The target is a T9SS C-terminal target domain-containing protein from the Bacteroidota/Chlorobiota group.

Target sequence: MTYTIPFSVEEKPQLCLIELFDLSQQYIIAEIYRQECQPGAHSVEFDPSIVEDGLEAGVYILRITIGNHSEAYPFRYMP

Starting nanobody, numbered sequentially along its chain: QVQLQESGGGLVQAGGSLRLSCAASRSLFNVLLLNWYRQPPGMQRELVATIFGVGYTLYADSVKGRFTISRDRARNTVYLQMNSLKPEDTGVYYCNALVSRPGSDGFDNYWGQGTQVTVSS

Folding the sequences together gives this model.
């Protein structure tokens, strides 16, 4: 199953980075996306099956970085 | 450097309430997460509640409906309101902040020293 991660870039091209983070053990599990993006709306497809050693069901954190600003969002993985 | 200081712990009867506070020594910018963890006697530290920089909250199943995490940005403080306390809530409660370092893969990870909560039957 793939998941769609939406985000927007404002004003100018900026580096966009999406990471999956394990809150319980506080480490970065995987880099989902790293691209310079033009202004506008964007979507990234994420397939959790590509995570090395597999991803267990649970709640994780998505960190989305656009330029020099980062935000964290909950990600519920229920295969 | 940022220092986190917990307060509000103590001894309380089952069914009672406590409010924990965690004060940061300065304003925290680029906050990803603010967390409360607890370490029960003889057990591993476990996540209790999370408030995201964007405002979402998460709770461990064992505390849902009884505990509420909140944040006062003006006071640089995060709270844990604990109601309907049970003996199994006994433990050392730790405040934790994860702060982004834009332009790198890392983050700054701050922990308080902990506050003891003891719930007697």
């Amino acid at each position: 199953m793939t998941y769609t991660i939406p985000f927007s870039v404002e004003e100018k091209p900026q580096l966009c980075l999406i990471e999956l983070f394990d809150l319980s053990q506080q480490y970065i599990i995987a880099e989902i996306y790293r691209q310079e993006c033009q202004p506008g709306a964007h979507s990234v497809e994420f397939d959790p099956s590509i995570v090395e050693d597999g991803l267990e069901a649970g709640v994780y954190i998505l960190r989305i970085t656009i330029g020099n600003h980062s935000e964290a969002y909950p990600f519920r993985y229920m295969p | 450097q940022v220092q986190l200081q917990e307060s509000g712990g103590g001894l309380v009867q089952a069914g009672g309430s406590l409010r924990l506070s965690c004060a940061a020594s300065r304003s925290l910018f680029n906050v990803l997460l603010l967390n409360w963890y607890r370490q029960p006697p003889g057990m591993q530290r476990e996540l209790v509640a999370t408030i995201f920089g964007v405002g979402y909250t998460l709770y461990a199943d064992s505390v849902k409906g009884r505990f509420t995490i909140s944040r006062d940005r003006a006071r640089n403080t995060v709270y844990l309101q604990m109601n309907s306390l049970k003996p199994e809530d006994t433990g050392v409660y730790y405040c934790n902040a994860l702060v982004s370092r834009p332009g790198s893969d890392g983050f700054d990870n701050y922990w308080g020293q902990g506050t003891q909560v003891t719930v007697s039957s």

All structures and binding effects here come from computation rather than measurement.

How does the mutation L58E, in the nanobody's CDR2, compare with the starting design?

Prediction: It is expected to enhance affinity. Leu58 only grazes the target's Val59, Pro74 and Arg76, whereas glutamate rests against the first two and forms a salt bridge with the third. The fuller contact probably helps, although the binder's Gly106 loses a backbone hydrogen bond to target Arg63. This variant becomes the incumbent, the design that each new mutation builds on until a better one replaces it.

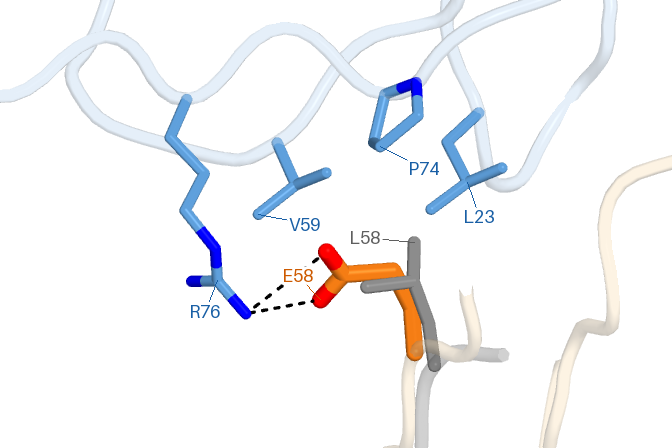
L58E beside target Leu23, Val59, Pro74 and Arg76, with the old side chain gray, the new one orange and target residues blue. Throughout, dashed lines are the polar contacts of just the one model drawn; some don't hold up in repeat predictions, and the text doesn't count them.

What does Y56L, also in CDR2, do to the incumbent?

Prediction: It is expected to reduce affinity sharply, and is dropped. Tyr56 lies against the target's Pro74, and with leucine no reliable binding pose emerges. Aromatic rings stack well on proline, which may be what leucine cannot reproduce.

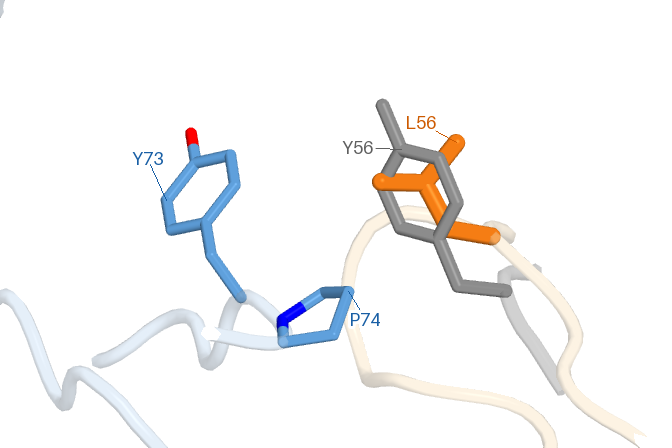
Y56L with target Tyr73 and Pro74.

How does V54P, in the same loop, fare?

Prediction: A large gain in affinity is expected. Proline touches the same target residues as valine, Glu71 and Tyr73, while the binder's Tyr56 gains contact with target Tyr73. Proline restricts the backbone, so it may hold CDR2 in a shape that suits this strand. The incumbent now carries L58E and V54P.

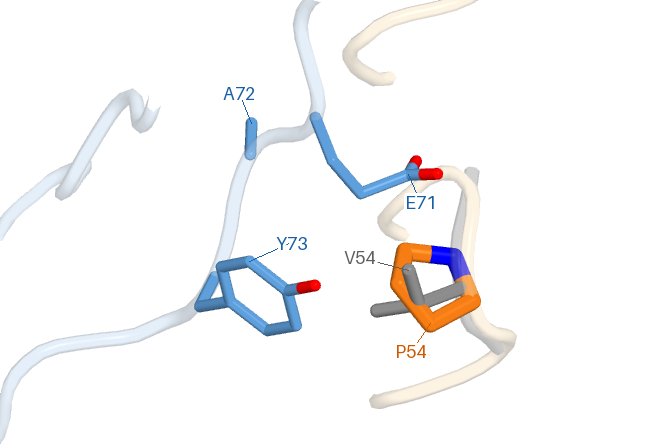
V54P with target Glu71, Ala72 and Tyr73.

What follows from G53R, one position earlier?

Prediction: This variant is expected to enhance affinity. Glycine scarcely reaches the target, but arginine lies along target Glu71, forms a salt bridge with it and hydrogen-bonds to the backbone of Ser70. These additions plausibly explain the gain, though contacts also shift in CDR1 and CDR3, where Phe107 now meets target Ile61 and Arg63. G53R joins the incumbent.

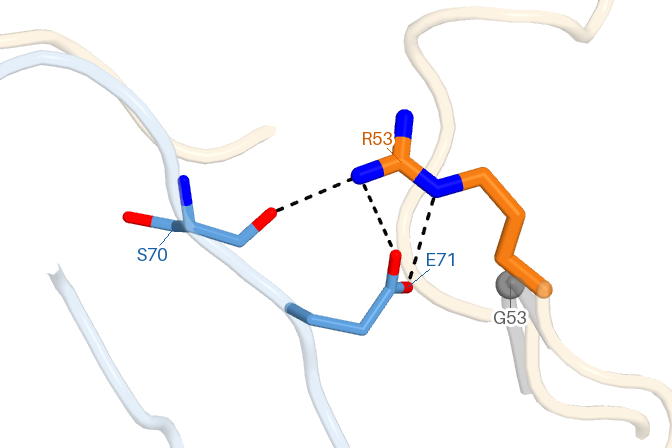
G53R with target Ser70 and Glu71.

What is the effect of F52L in CDR2?

Prediction: Affinity is expected to fall steeply, so Phe52 stays. Its ring spans the target's Ile61, Ala72, Tyr73 and Pro74, and the leucine variant cannot be placed with confidence. A smaller hydrophobic side chain probably covers too little of this patch.

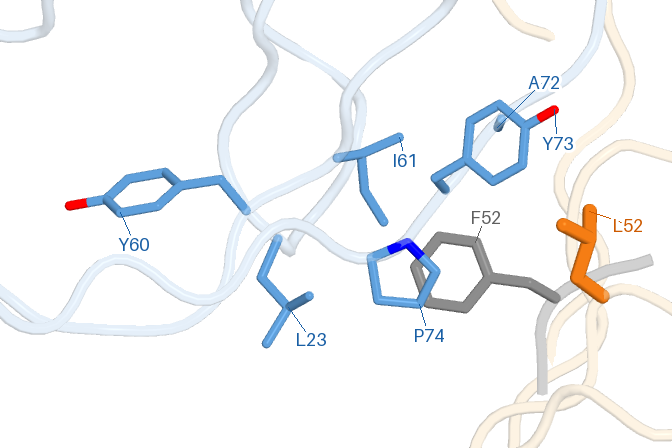
F52L with target Leu23, Tyr60, Ile61, Ala72, Tyr73 and Pro74.

How does N96R, in CDR3, compare with the incumbent?

Prediction: It is expected to reduce affinity and is set aside. Arginine preserves asparagine's hydrogen bond to target Gln26 and also leans against that residue. However, the binder's Leu32 and Ser100 lose contact with target Ser70, and its Phe52 with target Ile61. The longer side chain may nudge the nanobody out of position.

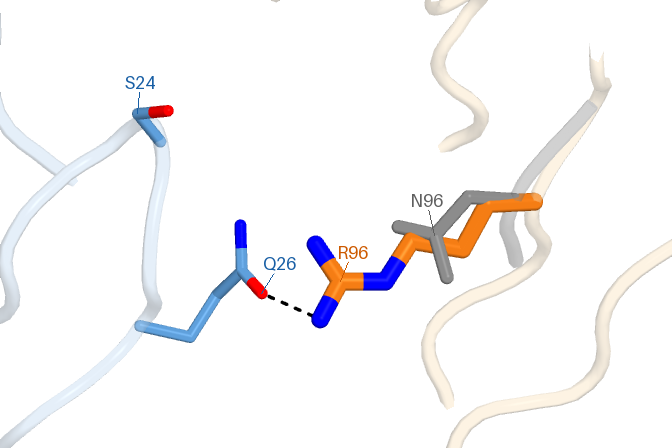
N96R with target Ser24 and Gln26.

What happens with F107S, further along CDR3?

Prediction: A large loss of affinity is expected, and the incumbent stands. Phe107 sits against the target's Phe21, Ile61 and Arg63, while serine makes no lasting contact. The binder's Ser100 also loses its hydrogen bonds to target Arg63 and Ser70, suggesting that the ring helps seat the whole loop.

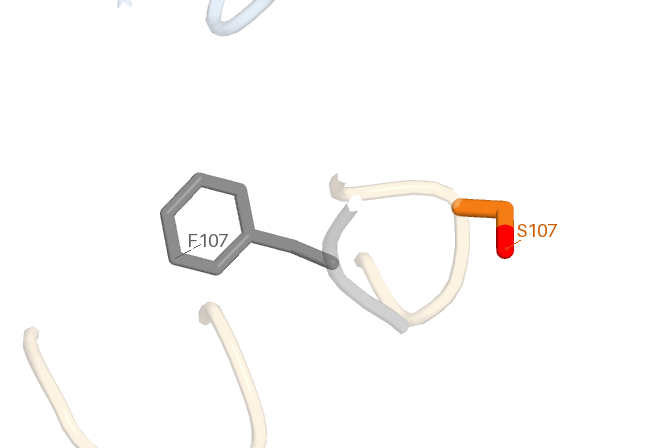
F107S, with the old binder laid onto the new pose.

What does E58D do in CDR2?

Prediction: This mutation is expected to reduce affinity greatly, so Glu58 remains. Aspartate retains the salt bridge with target Arg76 and the contact with Val59 but, being one carbon shorter, no longer meets Pro74. Charge alone seems insufficient here.

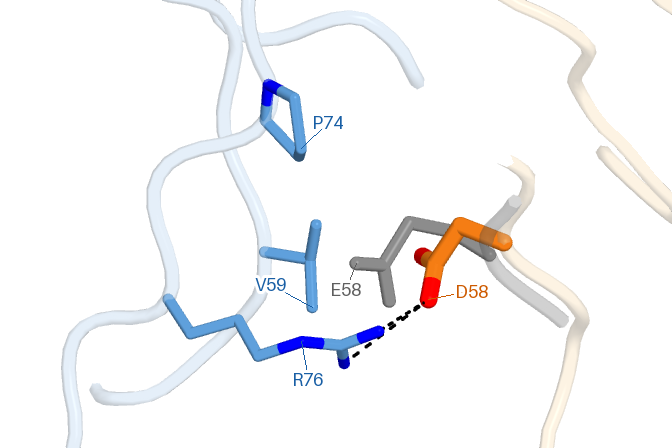
E58D with target Val59, Pro74 and Arg76.

How does the CDR2 mutation Y56V fare?

Prediction: Much lower affinity is expected, and the variant is discarded. Tyr56 covers target Tyr73 and Pro74 in the incumbent, but valine reaches only Pro74. The binder's Arg53 also shifts toward target Ala72 and Tyr73, giving up its salt bridge with Glu71. Tyrosine's broad ring may therefore support its neighbors as well.

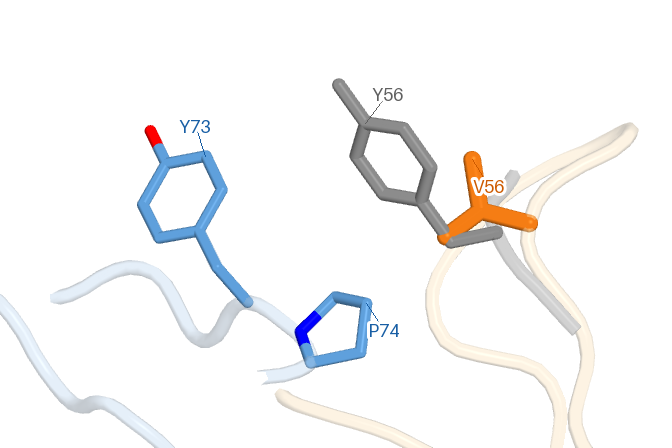
Y56V with target Tyr73 and Pro74.

What does E58I mean for binding?

Prediction: Affinity is expected to stay about the same, and the incumbent keeps Glu58. Isoleucine gives up the salt bridge with target Arg76, maintains contact with Val59 and Pro74, and adds Leu23. Hydrophobic contact can apparently stand in for the charge pair. Glutamate and isoleucine both sit firmly against Pro74, unlike leucine and aspartate, which suggests that this contact matters.

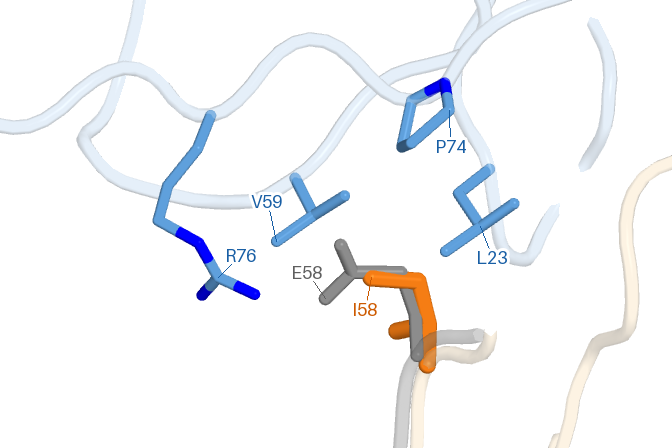
E58I with target Leu23, Val59, Pro74 and Arg76.

What is the effect of L32F in CDR1?

Prediction: It is expected to reduce affinity markedly and is not kept. Both side chains touch target Ser70 and Ala72, though the binder's Ser104 loses its backbone hydrogen bond to target Arg63. The ring may be too bulky, but the contacts do not fully explain so large a drop.

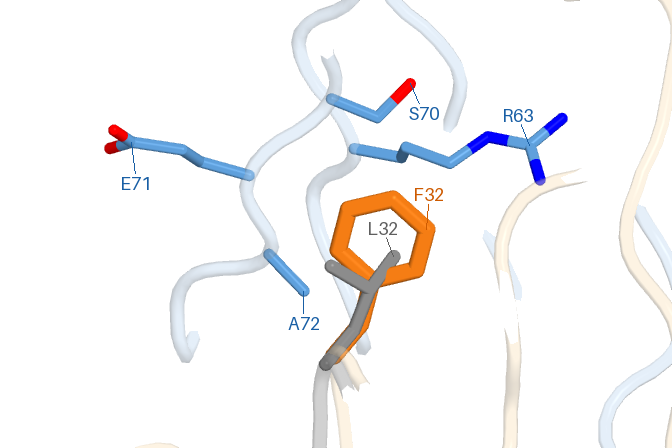
L32F with target Arg63, Ser70, Glu71 and Ala72.

How does L33N, at the next position, compare?

Prediction: A steep decline in affinity is expected, so Leu33 stays. Leucine nestles against target Ile61, whereas asparagine only brushes Ile61 and Leu23. The bond from binder Ser104 to target Arg63 disappears too. A polar amide is probably a poor match for these hydrophobic neighbors.

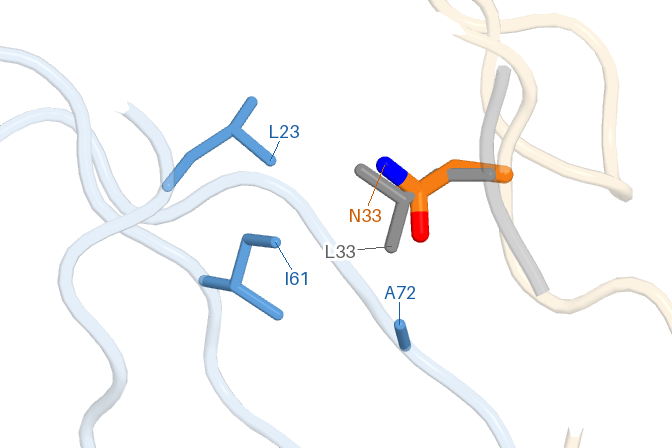
L33N with target Leu23, Ile61 and Ala72.

What follows from S100I in CDR3?

Prediction: The variant is expected to reduce affinity considerably and is dropped. Ser100 hydrogen-bonds to target Arg63 and Ser70. Isoleucine touches Arg63 but has no hydroxyl, and losing both bonds is the likely cost.

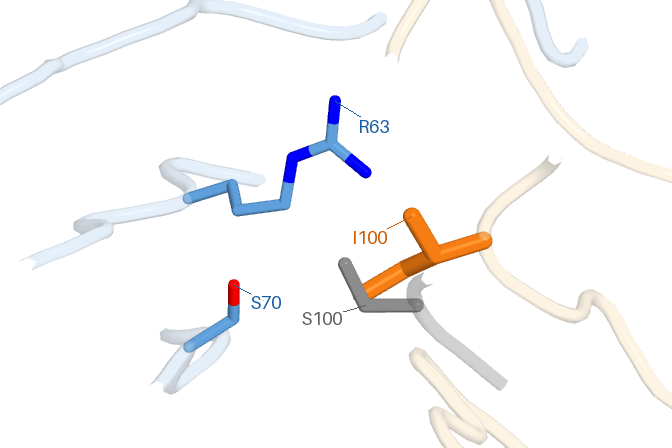
S100I with target Arg63 and Ser70.

What does Y56I do in CDR2?

Prediction: It is expected to reduce affinity, so Tyr56 is retained. Isoleucine holds on to target Pro74 but loses Tyr73, and the binder's Pro54 comes away from target Glu71 and Tyr73. The penalty is milder than with leucine or valine, yet none of the three seems able to replace the ring.

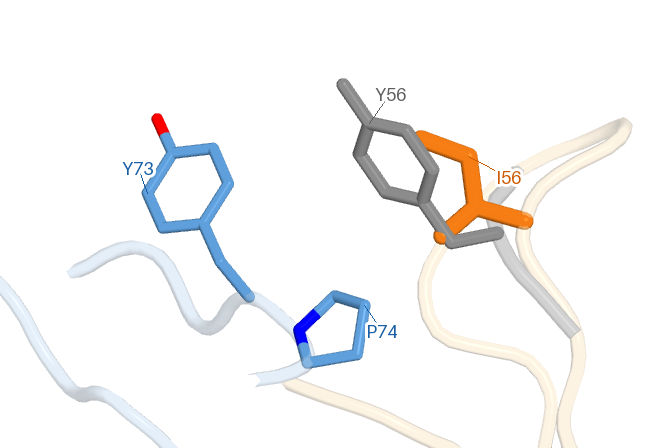
Y56I with target Tyr73 and Pro74.

How does L33F fare in CDR1?

Prediction: Affinity is expected to drop sharply, leaving the incumbent in place. Leucine contacts target Ile61, but phenylalanine yields no dependable pose. Together with L33N, this suggests that the site needs a side chain both hydrophobic and moderate in size.

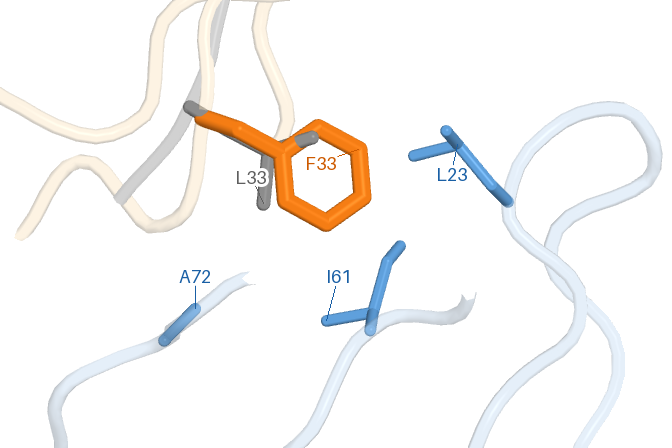
L33F laid onto the earlier design's pose, with target Leu23, Ile61 and Ala72.

What is the effect of F107I in CDR3?

Prediction: This mutation is expected to reduce affinity greatly and is not adopted. Isoleucine loses the ring's contacts with target Phe21 and Ile61 and only skims Arg63. Since serine also fares poorly, the position appears to need phenylalanine's reach and flat surface, beyond hydrophobicity alone.

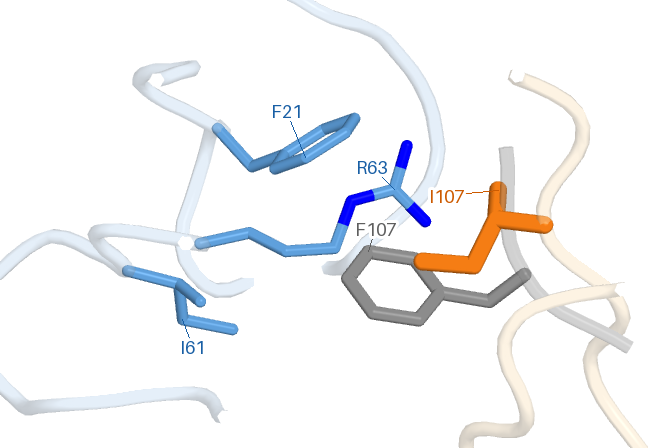
F107I with target Phe21, Ile61 and Arg63.

What happens with F52V in CDR2?

Prediction: Far lower affinity is expected, and Phe52 remains. As with leucine, no trustworthy pose is found. Valine is smaller still, and presumably cannot bridge from target Ile61 across to Ala72, Tyr73 and Pro74.

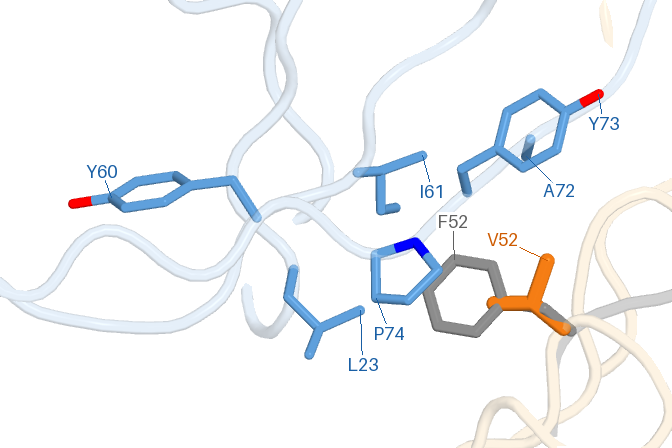
F52V laid onto the earlier design's pose, with target Leu23, Tyr60, Ile61, Ala72, Tyr73 and Pro74.

How does G106D, in CDR3, compare with the incumbent?

Prediction: It is expected to reduce affinity severely and is discarded. Gly106 hydrogen-bonds through its backbone to target Arg63, and the aspartate variant settles into no reliable pose. Although an acid near arginine looks attractive, the loop may need glycine's small size or backbone freedom.

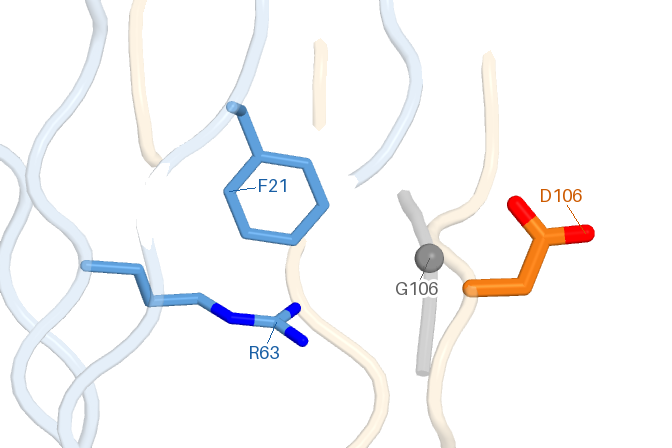
G106D with target Phe21 and Arg63.

The best design overall carries G53R, V54P and L58E, all in CDR2. Its interface is modelled with confidence, and it is expected to have much higher affinity than the starting nanobody.

Final sequence: QVQLQESGGGLVQAGGSLRLSCAASRSLFNVLLLNWYRQPPGMQRELVATIFRPGYTEYADSVKGRFTISRDRARNTVYLQMNSLKPEDTGVYYCNALVSRPGSDGFDNYWGQGTQVTVSS

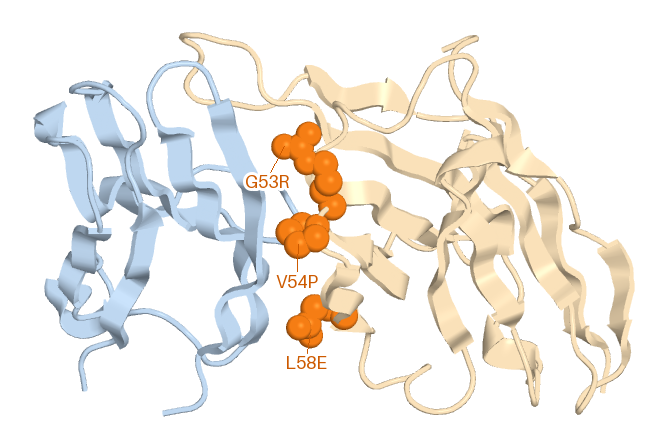
The final complex, with the target pale blue, the binder pale orange and the side chains that differ from the start as orange spheres.

For this target, the predictions favor aromatic side chains at three binder positions: Phe52 over target Ile61 and Ala72 to Pro74, Tyr56 against target Tyr73 and Pro74, and Phe107 against target Phe21, Ile61 and Arg63. In CDR2 they also favor arginine at 53 to pair with target Glu71, proline at 54, and a side chain at 58 that rests on both target Val59 and Pro74, whether glutamate or isoleucine. Elsewhere they favor leucines at binder positions 32 and 33, Asn96 bonding to target Gln26, and the small Ser100 and Gly106 bonding to target Arg63.

The predictions argue against trading any of the three rings for smaller side chains, shortening Glu58 to aspartate, enlarging either CDR1 leucine or making position 33 polar. They likewise disfavor arginine at 96, isoleucine at 100 and aspartate at 106.